# Minibinder mutations against a bacterial fatty acid hydroxylase domain-containing protein

The target was a bacterial fatty acid hydroxylase domain-containing protein.

Target sequence: MRSVRPGVMNNSLYPYLLFWGVGLLCFVAEWLYPARPISYRSVLWKDLLALGLYNVSFLLVVQVTDRIPIPQYLPMGLSNLPSVWKLLLFYLVEDFGLYWVHRLMHSRPVWPVHRWHHSPTSLYWLGGIRATIPHIALFNLIYVAALPLLHEASAWVFQVIMVEHIVRNNWMHLNVTWHSAWLEWVFVTPRYHHIHHSSDPAHQSKNLGALLTIWDRLFGTYYNPDRVQGPLSFGLNERVAPARLVIGV

Starting binder sequence: SLREILKKQIKGMLDFFAAVMNAAKLIIKAINTGDTSSETIKAITTAAEEVIKKYEEVDKLFDESPIQ

In silico complex, binder last:
């Protein structure tokens, strides 16, 4: 749903089946190996409303951002790159942009746009779906800015990106006890991102990466998951009316 | 009764999604026609306020549930 190849859009059920199929697998994993106890009854209805709103908000954002002209200005050498290198360059550029937009959203003036995402008091596979229209727009602008890097890329590249974009949010918020410090040298893991959502002041504005951990390490926002002492708590350290959370003000 | 509580909760969620779809239709129409008139802006604003109202009503229905 979030990843679209230019000039190719269909009404396939595949993205929806993938999303819910992954959701079922995530639920089973969380049921078998939970990091923390969760009452799904108490949280699921809020996130179902947020999911519905997210899908409509995304369509509205795309209506606007599809009108942005995308220059075809790749240097001749870059246009000739094998598709695998276009994919890697795309992710490097997109993830760099997402890191800085995410960091912007944690700044005092922009925080109202992002804090709905931090309002859940329990994290689980669907618990990261709360995103305001400005939040979605900022991330989509980074995606649009990186699209020229995929000029003449093979179709499989767009499939990989689509799948990863659909499942990324589930992965980052997954409530499982499994972890790998080795994997965290390169990639964001559930526990890495759980620290980002922590209400503990020591964790504030840390671990901002979406896919790669390198940006947090390079730009001074890294918090080592192995250094966490005691259980994590989630939610906002402020009271905000529900309407303000949803609008992003 | 439990059945009545569930009916109200489901109805509330359906009303929320109806409000969302109405707001989206107005916004998409404005984008597609280029209509920036004050009448259109006001209609969109009113529709957005209705979405917020319905969200708060659903939140209240689940906060007051004895099922928690």
């Amino acid at each position: 749903m979030r990843s679209v190849r230019p000039g190719v859009m269909n009404n396939s059920l595949y993205p929806y089946l993938l999303f819910w199929g992954v959701g079922l697998l995530c639920f089973v994993a969380e049921w078998l190996y939970p990091a923390r106890p969760i009452s799904y009854r108490s949280v699921l209805w809020k996130d179902l409303l947020a999911l519905g709103l997210y899908n409509v908000s995304f369509l509205l954002v795309v209506q606007v951002t599809d009108r942005i002209p995308i220059p075809q200005y790749l240097p001749m050498g870059l246009s000739n790159l094998p598709s695998v290198w276009k994919l890697l360059l795309f992710y490097l550029v997109e993830d760099f942009g997402l890191y800085w937009v995410h960091r912007l959203m944690h700044s005092r003036p922009v925080w109202p746009v992002h804090r709905w995402h931090h309002s859940p008091t329990s994290l689980y596979w669907l618990g990261g779906i709360r995103a305001t229209i400005p939040h979605i727009a900022l991330f989509n602008l980074i995606y649009v800015a990186a699209l020229p890097l995929l000029h003449e890329a093979s179709a499989w590249v767009f499939q990989v990106i689509m799948v990863e974009h659909i499942v990324r949010n589930n992965w980052m918020h997954l409530n499982v006890t499994w972890h790998s410090a080795w994997l965290e040298w390169v990639f964001v893991t559930p526990r890495y991102h759980h620290i980002h959502h922590s209400s503990d002041p020591a964790h504030q504005s840390k671990n901002l990466g979406a896919l790669l951990t390198i940006w947090d390490r390079l730009f001074g926002t890294y918090y080592n998951p192995d250094r966490v002492q005691g259980p994590l708590s989630f939610g906002l350290n402020e009271r905000v009316a529900p309407a303000r959370l949803v609008i992003g003000v | 009764s439990l059945r009545e509580i569930l009916k109200k909760q489901i109805k509330g969620m359906l009303d929320f999604f109806a409000a969302v779809m109405n707001a989206a239709k107005l916004i998409i129409k404005a984008i597609n026609t280029g209509d920036t008139s004050s009448e259109t802006i006001k209609a969109i604003t009113t529709a957005a306020e209705e979405v917020i109202k319905k969200y708060e009503e659903v939140d209240k229905l689940f906060d007051e549930s004895p099922i928690q």

All structures and effects on binding were predicted by computer, and none was measured.

## I52L/Y55F

In the binder's second helix, I52 lay against target I247, and Y55 against target L49, P242 and V246. Mutating them to leucine and phenylalanine was predicted to destabilize the complex, so the starting design was kept. The mutant could not be placed reliably on the target. Both mutations were conservative, and the loss could not be assigned to either the altered branching or the missing hydroxyl.

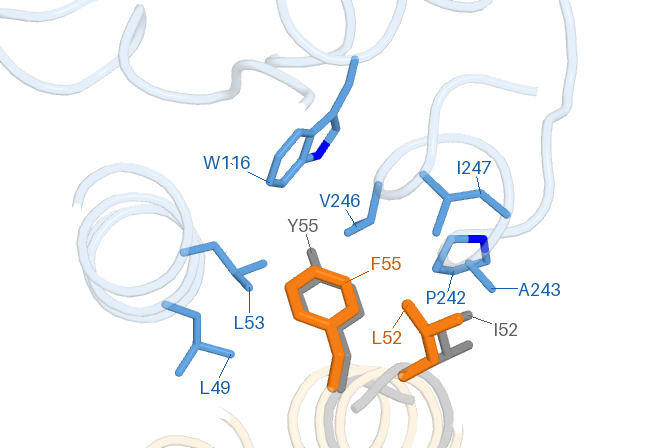
I52L/Y55F, with old side chains in gray, new ones in orange and target residues, including L49, P242, V246 and I247, in blue. These views use one predicted model apiece and draw its polar contacts as dashes; the text follows the consensus of the predictions, so the two can differ.

## F16A/F62M

Binder F16, in the first helix, touched target L49 and L53, while F62, in the second, met target W45. Replacing both rings was expected to hurt, and the pair was dropped. No dependable binding mode emerged. Alanine may have left a gap beside the two leucines, although F16A was never tried alone.

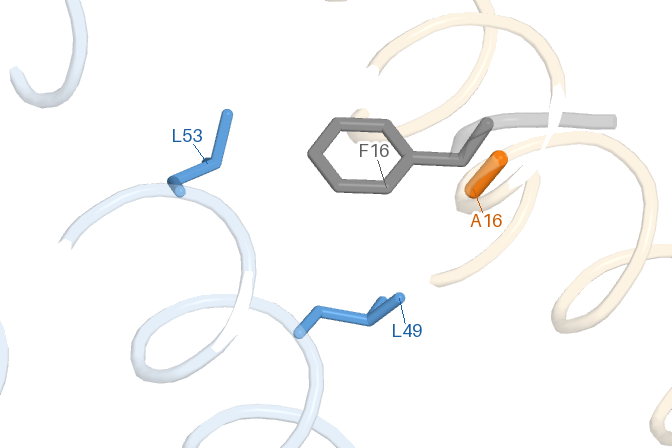
F16A beside target L49 and L53.

## D59E

Binder D59 rested against target W45 from the second helix. Lengthening it to glutamate left the modelled interface about as good as before, and the mutation was not adopted. E59 still touched W45, while binder Y55 lost contact with target V246. The extra methylene preserved the charge and apparently offered little else.

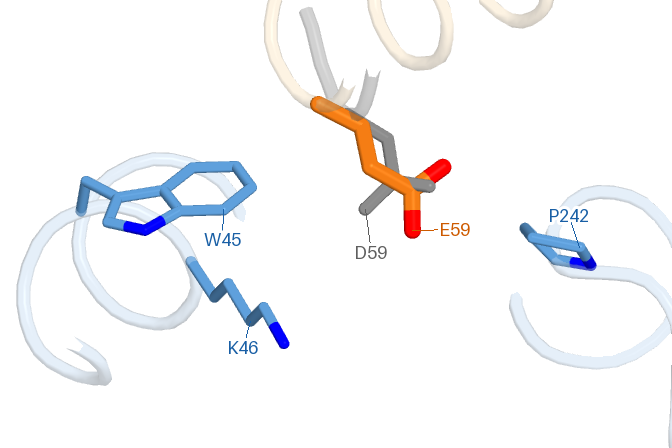
D59E with target W45, K46 and P242.

## M13F/A24Y

This mutant put two aromatic rings on the binder's first helix, where M13 contacted target L49 and A24 only grazed target V56 and L60. The modelled interface deteriorated, and the starting design stayed. The mutant's position on the target was uncertain. One or both rings may have been too bulky for the space between the helices.

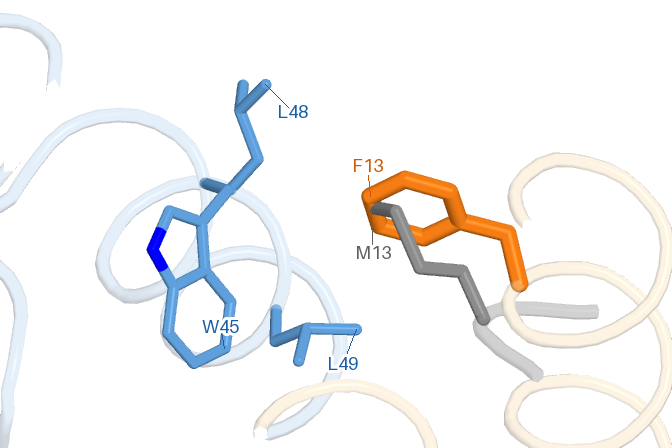
M13F near target W45, L48 and L49.

## E56Y/I67V

Binder E56, in the second helix, barely reached target A243, and I67, in the terminal loop, lay against target R41. Tyrosine and valine at these positions made no clear difference to predicted binding and were not kept. Y56 gained contact with target P242, but V67 had no steady partner. The backbone hydrogen bond from binder I31 to target R67 also disappeared, as did the contact between binder Y55 and target V246. Gain and losses may have cancelled.

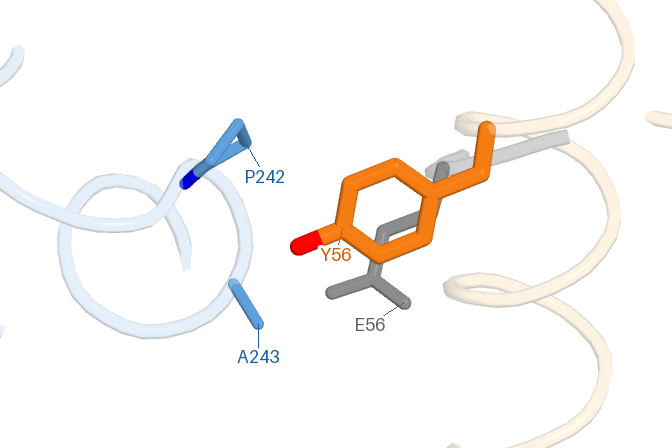
E56Y beside target P242 and A243.

## E56A/I67L

The same binder residues, E56 near target A243 and I67 against target R41, became alanine and leucine. This was expected neither to help nor to hurt, so the starting design remained the best design so far. Neither new residue held a steady contact. Binder M13 picked up target W45, while binder F17 lost target G52. Together with the previous mutant, this suggested that binder positions 56 and 67 were peripheral.

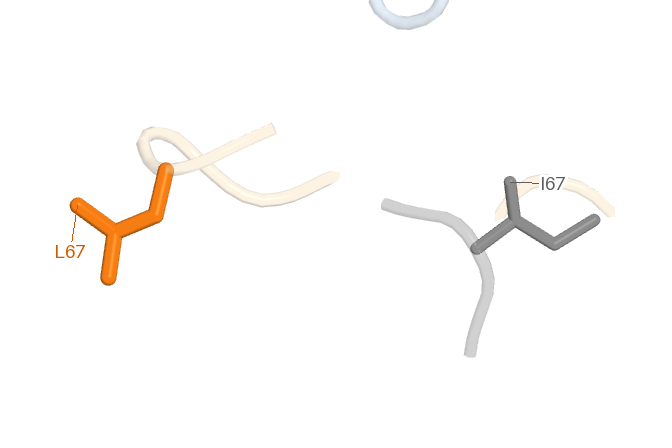
I67L, with the old binder laid onto the new pose and no target residue close enough to draw.

## F16R/M21W

On the binder's first helix, F16 covered target L49 and L53, and M21 just brushed target V56. Introducing arginine and tryptophan was predicted to destabilize the complex, and both were discarded. There was no trustworthy pose to inspect. A charge against two leucines is usually costly, and both mutants lacking F16 fared worse, but the bulky tryptophan could also have contributed.

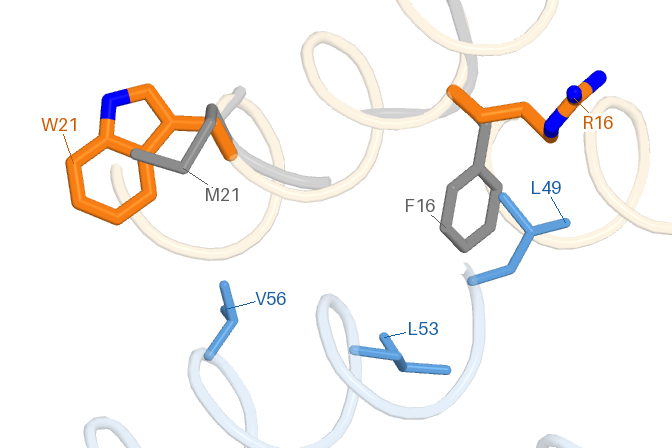
F16R/M21W laid onto the earlier design's pose, with target L49, L53 and V56.

## I52M/Y55E

Methionine replaced binder I52, which touched target I247, and glutamate replaced Y55, which touched target L49, P242 and V246. The pair was expected to hurt and was left behind. The model gave no settled arrangement for this complex. A plausible cause was the exchange of an aromatic ring for a carboxylate on a nonpolar patch, though the effect of I52M could not be separated.

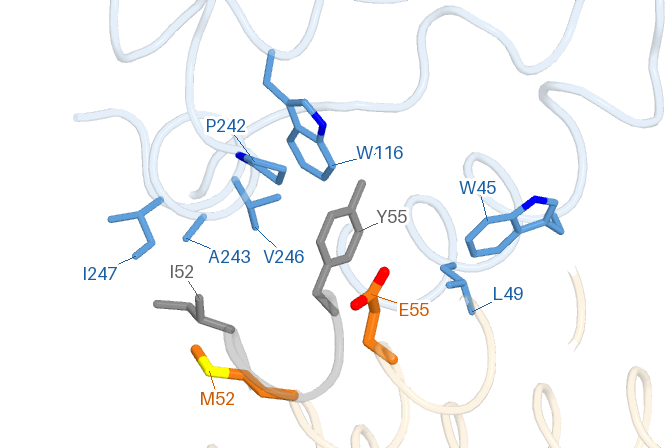
I52M/Y55E with target residues including L49, P242, V246 and I247.

## M13S/F62M

Binder M13, against target L49, became serine, and F62, against target W45, became methionine. The modelled interface improved, making this the best design so far. S13 formed a hydrogen bond to W45, and M62 kept touching that ring. Binder Q9 and E56 gained contacts with target W45 and A243, respectively, and binder D59 traded W45 for a salt bridge with target K46. Binder Y55 lost target L49, and binder V58 lost W45. The new polar interactions may have outweighed the lost packing.

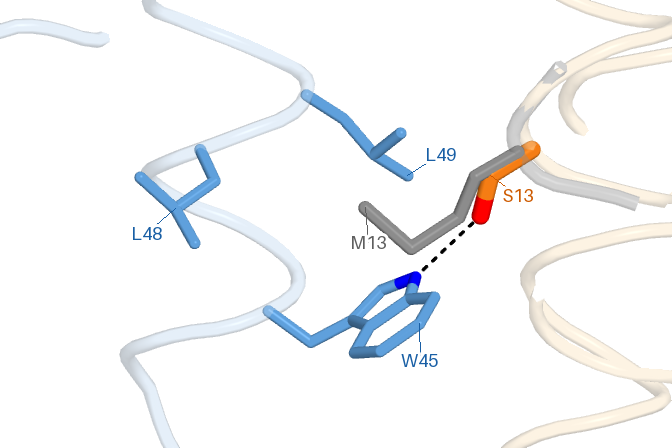
M13S with target W45, L48 and L49.

## S13M

Binder S13, hydrogen-bonded to target W45, was returned to methionine while M62 stayed. The reversal was predicted to destabilize the complex, so serine was retained. M13 touched target W45, L48 and L49, and binder I52 and Y55 gained target A243 and L49. However, binder Q9, E56 and D59 lost target W45, A243 and P242, respectively. Serine was thus favored in this background, perhaps because it let the helices settle differently.

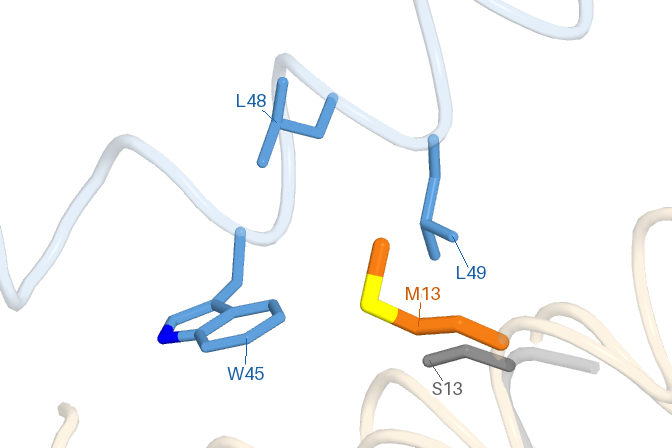
S13M with target W45, L48 and L49.

## I28N/Y55F

Binder I28, in the first helix, sat against target L59 and L60, while Y55 met target P242 and V246. With asparagine and phenylalanine in their places, the modelled interface deteriorated sharply, and the mutant was rejected. Its contacts could not be established. A polar amide facing two leucines was the likelier problem, although neither mutation was isolated.

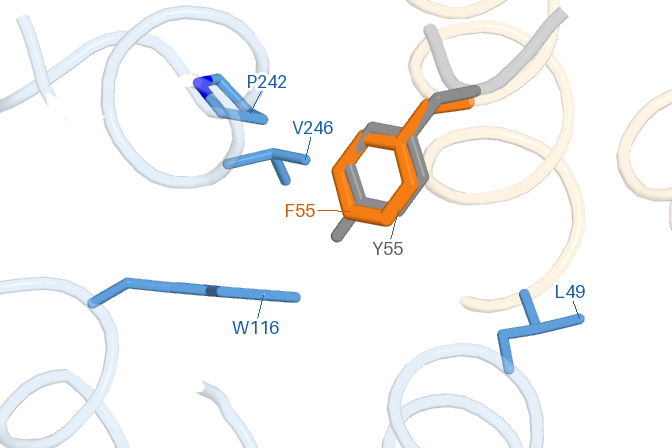
Y55F near target L49, W116, P242 and V246.

## S13M/V20L

Binder S13, hydrogen-bonded to target W45, became methionine, and V20, which touched target L53 and V56 from the first helix, became leucine. Together they were predicted to stabilize the complex, and both were carried forward. M13 contacted target W45, L48 and L49, while L20 reached target G52 as well as L53 and V56. Binder A24 gained target V56, Y55 regained target L49, and I52 shifted from target I247 to A243. Binder F17 lost G52, and binder N32 lost a hydrogen bond to target R67.

Since S13M alone had been unfavorable, the gain pointed to V20L. Leucine probably filled the hollow over the target's glycine better than the shorter valine.

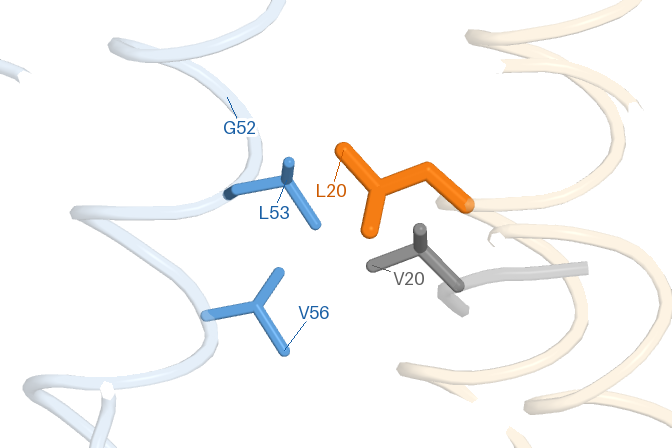
V20L against target G52, L53 and V56.

## V51Y/E56R

In the binder's second helix, V51 made only marginal contact with target L53, and E56 lay against target A243. Enlarging them to tyrosine and arginine was expected to hurt greatly, and neither was kept. No reliable pose was found. Crowding by tyrosine or the charge reversal could have been responsible, since the earlier tolerance at binder position 56 covered only uncharged replacements.

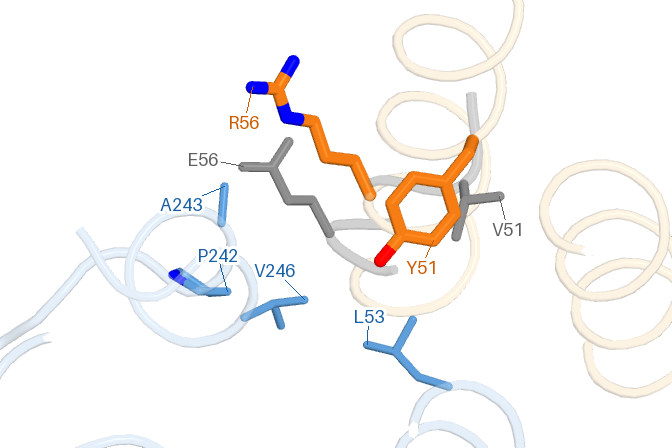
V51Y/E56R with target L53, P242, A243 and V246.

## Q9E

Binder Q9, in the first helix, had no steady target contact in the best design so far. Glutamate there was expected to help, and the mutation was adopted. E9 formed a salt bridge with target R41, with no other contacts changing. Because glutamine and glutamate are nearly the same size, the benefit most likely came from the charge.

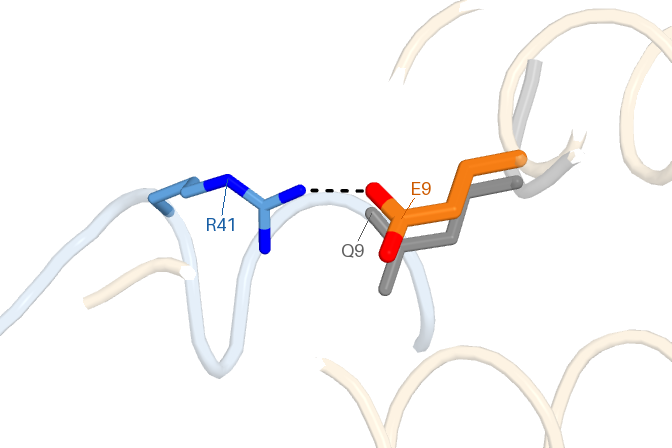
Q9E beside target R41.

## Y55F/M62F

Binder Y55 now touched target L49, L53, W116, P242 and V246 and formed a hydrogen bond to W116, while binder M62 touched target W45. Phenylalanine at both positions left predicted stability essentially unchanged, and the mutant was set aside. F55 lost the hydrogen bond but kept the packing and added target K46. F62 met target R41 and W45. The ring at position 55 seemed to matter more than its hydroxyl, though opposing effects could have cancelled.

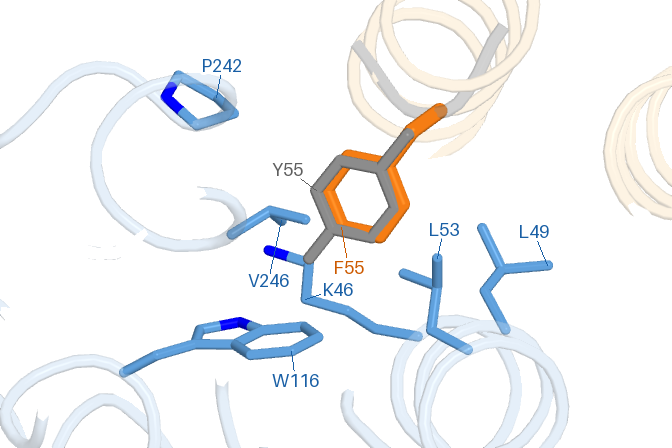
Y55F among target K46, L49, L53, W116, P242 and V246.

## I27A/M62F

Binder I27, against target L60 from the first helix, was shortened to alanine, and M62, against target W45, was returned to phenylalanine. The modelled interface improved, and this became the best design so far. A27 still touched L60, F62 contacted target R41 and W45, and binder E56 lost target A243. Alanine may have eased the fit or favored the helix while the ring covered more surface, but neither mutation could be credited alone.

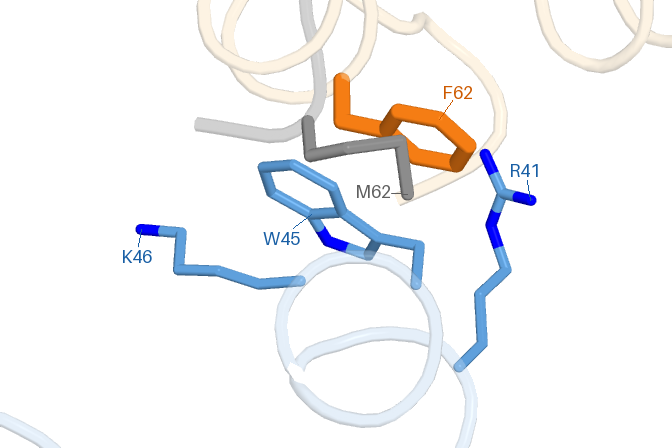
M62F with target R41, W45 and K46.

## K42T/D59E

In the binder's second helix, K42 had no steady partner on the target, while D59 touched target W45 and formed a salt bridge with target K46. Threonine and glutamate there had little predicted effect and were not retained. T42 made no lasting contact either. E59 preserved both interactions and added target P242, while binder I52 lost target I247. Either acid seemed able to reach the lysine.

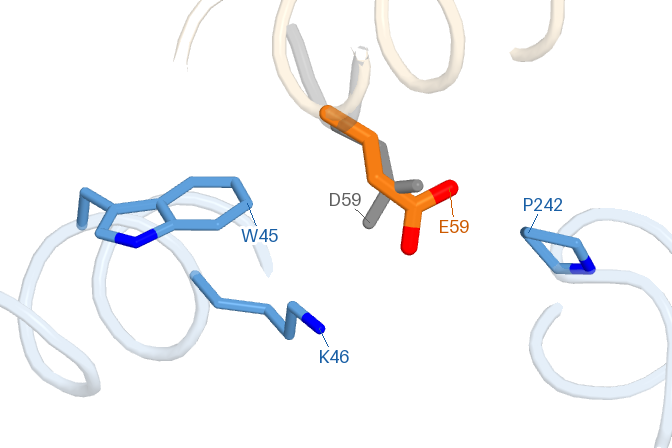
D59E near target W45, K46 and P242.

## Y55F/D59E

Binder Y55 lay against target L49, L53, P242 and V246, and D59 engaged target W45 and K46. With phenylalanine and glutamate, the modelled interface neither improved nor deteriorated appreciably, so the best design so far stood. F55 lost P242, while E59 kept both interactions. Binder I31 gained target V64, binder N32 formed a hydrogen bond to target R67, and binder I52 lost target I247. Preserving the ring and the charge apparently sufficed here.

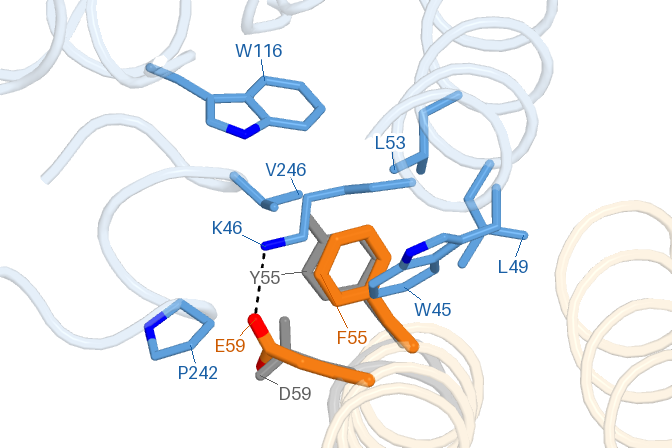
Y55F/D59E with target residues including W45, K46, L49, L53 and V246.

## The final design: Q9E/V20L/I27A

The best design overall came from the I27A/M62F mutant: SLREILKKEIKGMLDFFAALMNAAKLAIKAINTGDTSSETIKAITTAAEEVIKKYEEVDKLFDESPIQ

Binder positions 13 and 62 had returned to their original residues, leaving only Q9E/V20L/I27A. This design was predicted to bind far better than the start, and its interface was modelled with confidence.

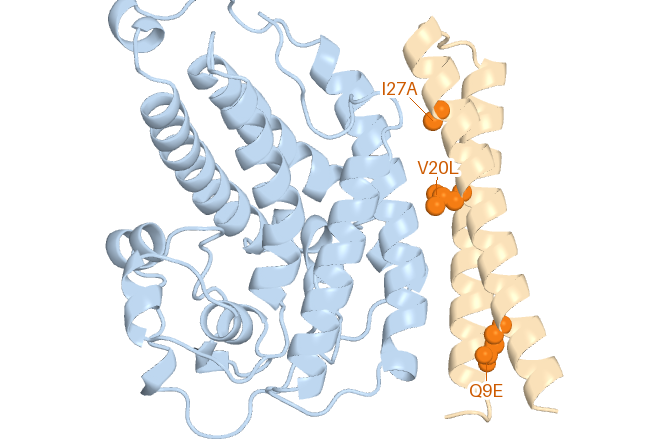
The final complex, with the target in pale blue, the binder in pale orange and the Q9E/V20L/I27A side chains as orange spheres.

## What this target wants from a binder

The predictions favored a nonpolar first helix along the target's helical surface from W45 to L60. Binder M13, F16 and F17 gathered around target L49, and leucine at binder position 20 covered target G52, L53 and V56. Small residues at 24 and 27 and isoleucines at 28 and 31 continued that face. Position 13 depended on context: serine was preferred alongside V20, but methionine served well alongside L20.

On the second helix, the predictions favored keeping I52 against target A243, V246 and I247, with an aromatic ring at 55 spanning target L49 and V246. Phenylalanine at 55 was tolerated in later designs, though it appeared in two unfavorable pairs earlier. Binder V58 and F62 covered target W45. Acids suited the neighboring basic residues, with glutamate at binder position 9 for target R41 and either acid at 59 for target K46.

The predictions disfavored mutants that stripped the ring from binder position 16, put polar or charged groups at 16, 28 or 55, or added large aromatics at 13, 21, 24 or 51, the last together with arginine at 56. All of these were double mutants, so each marked a risk without proving which mutation was responsible.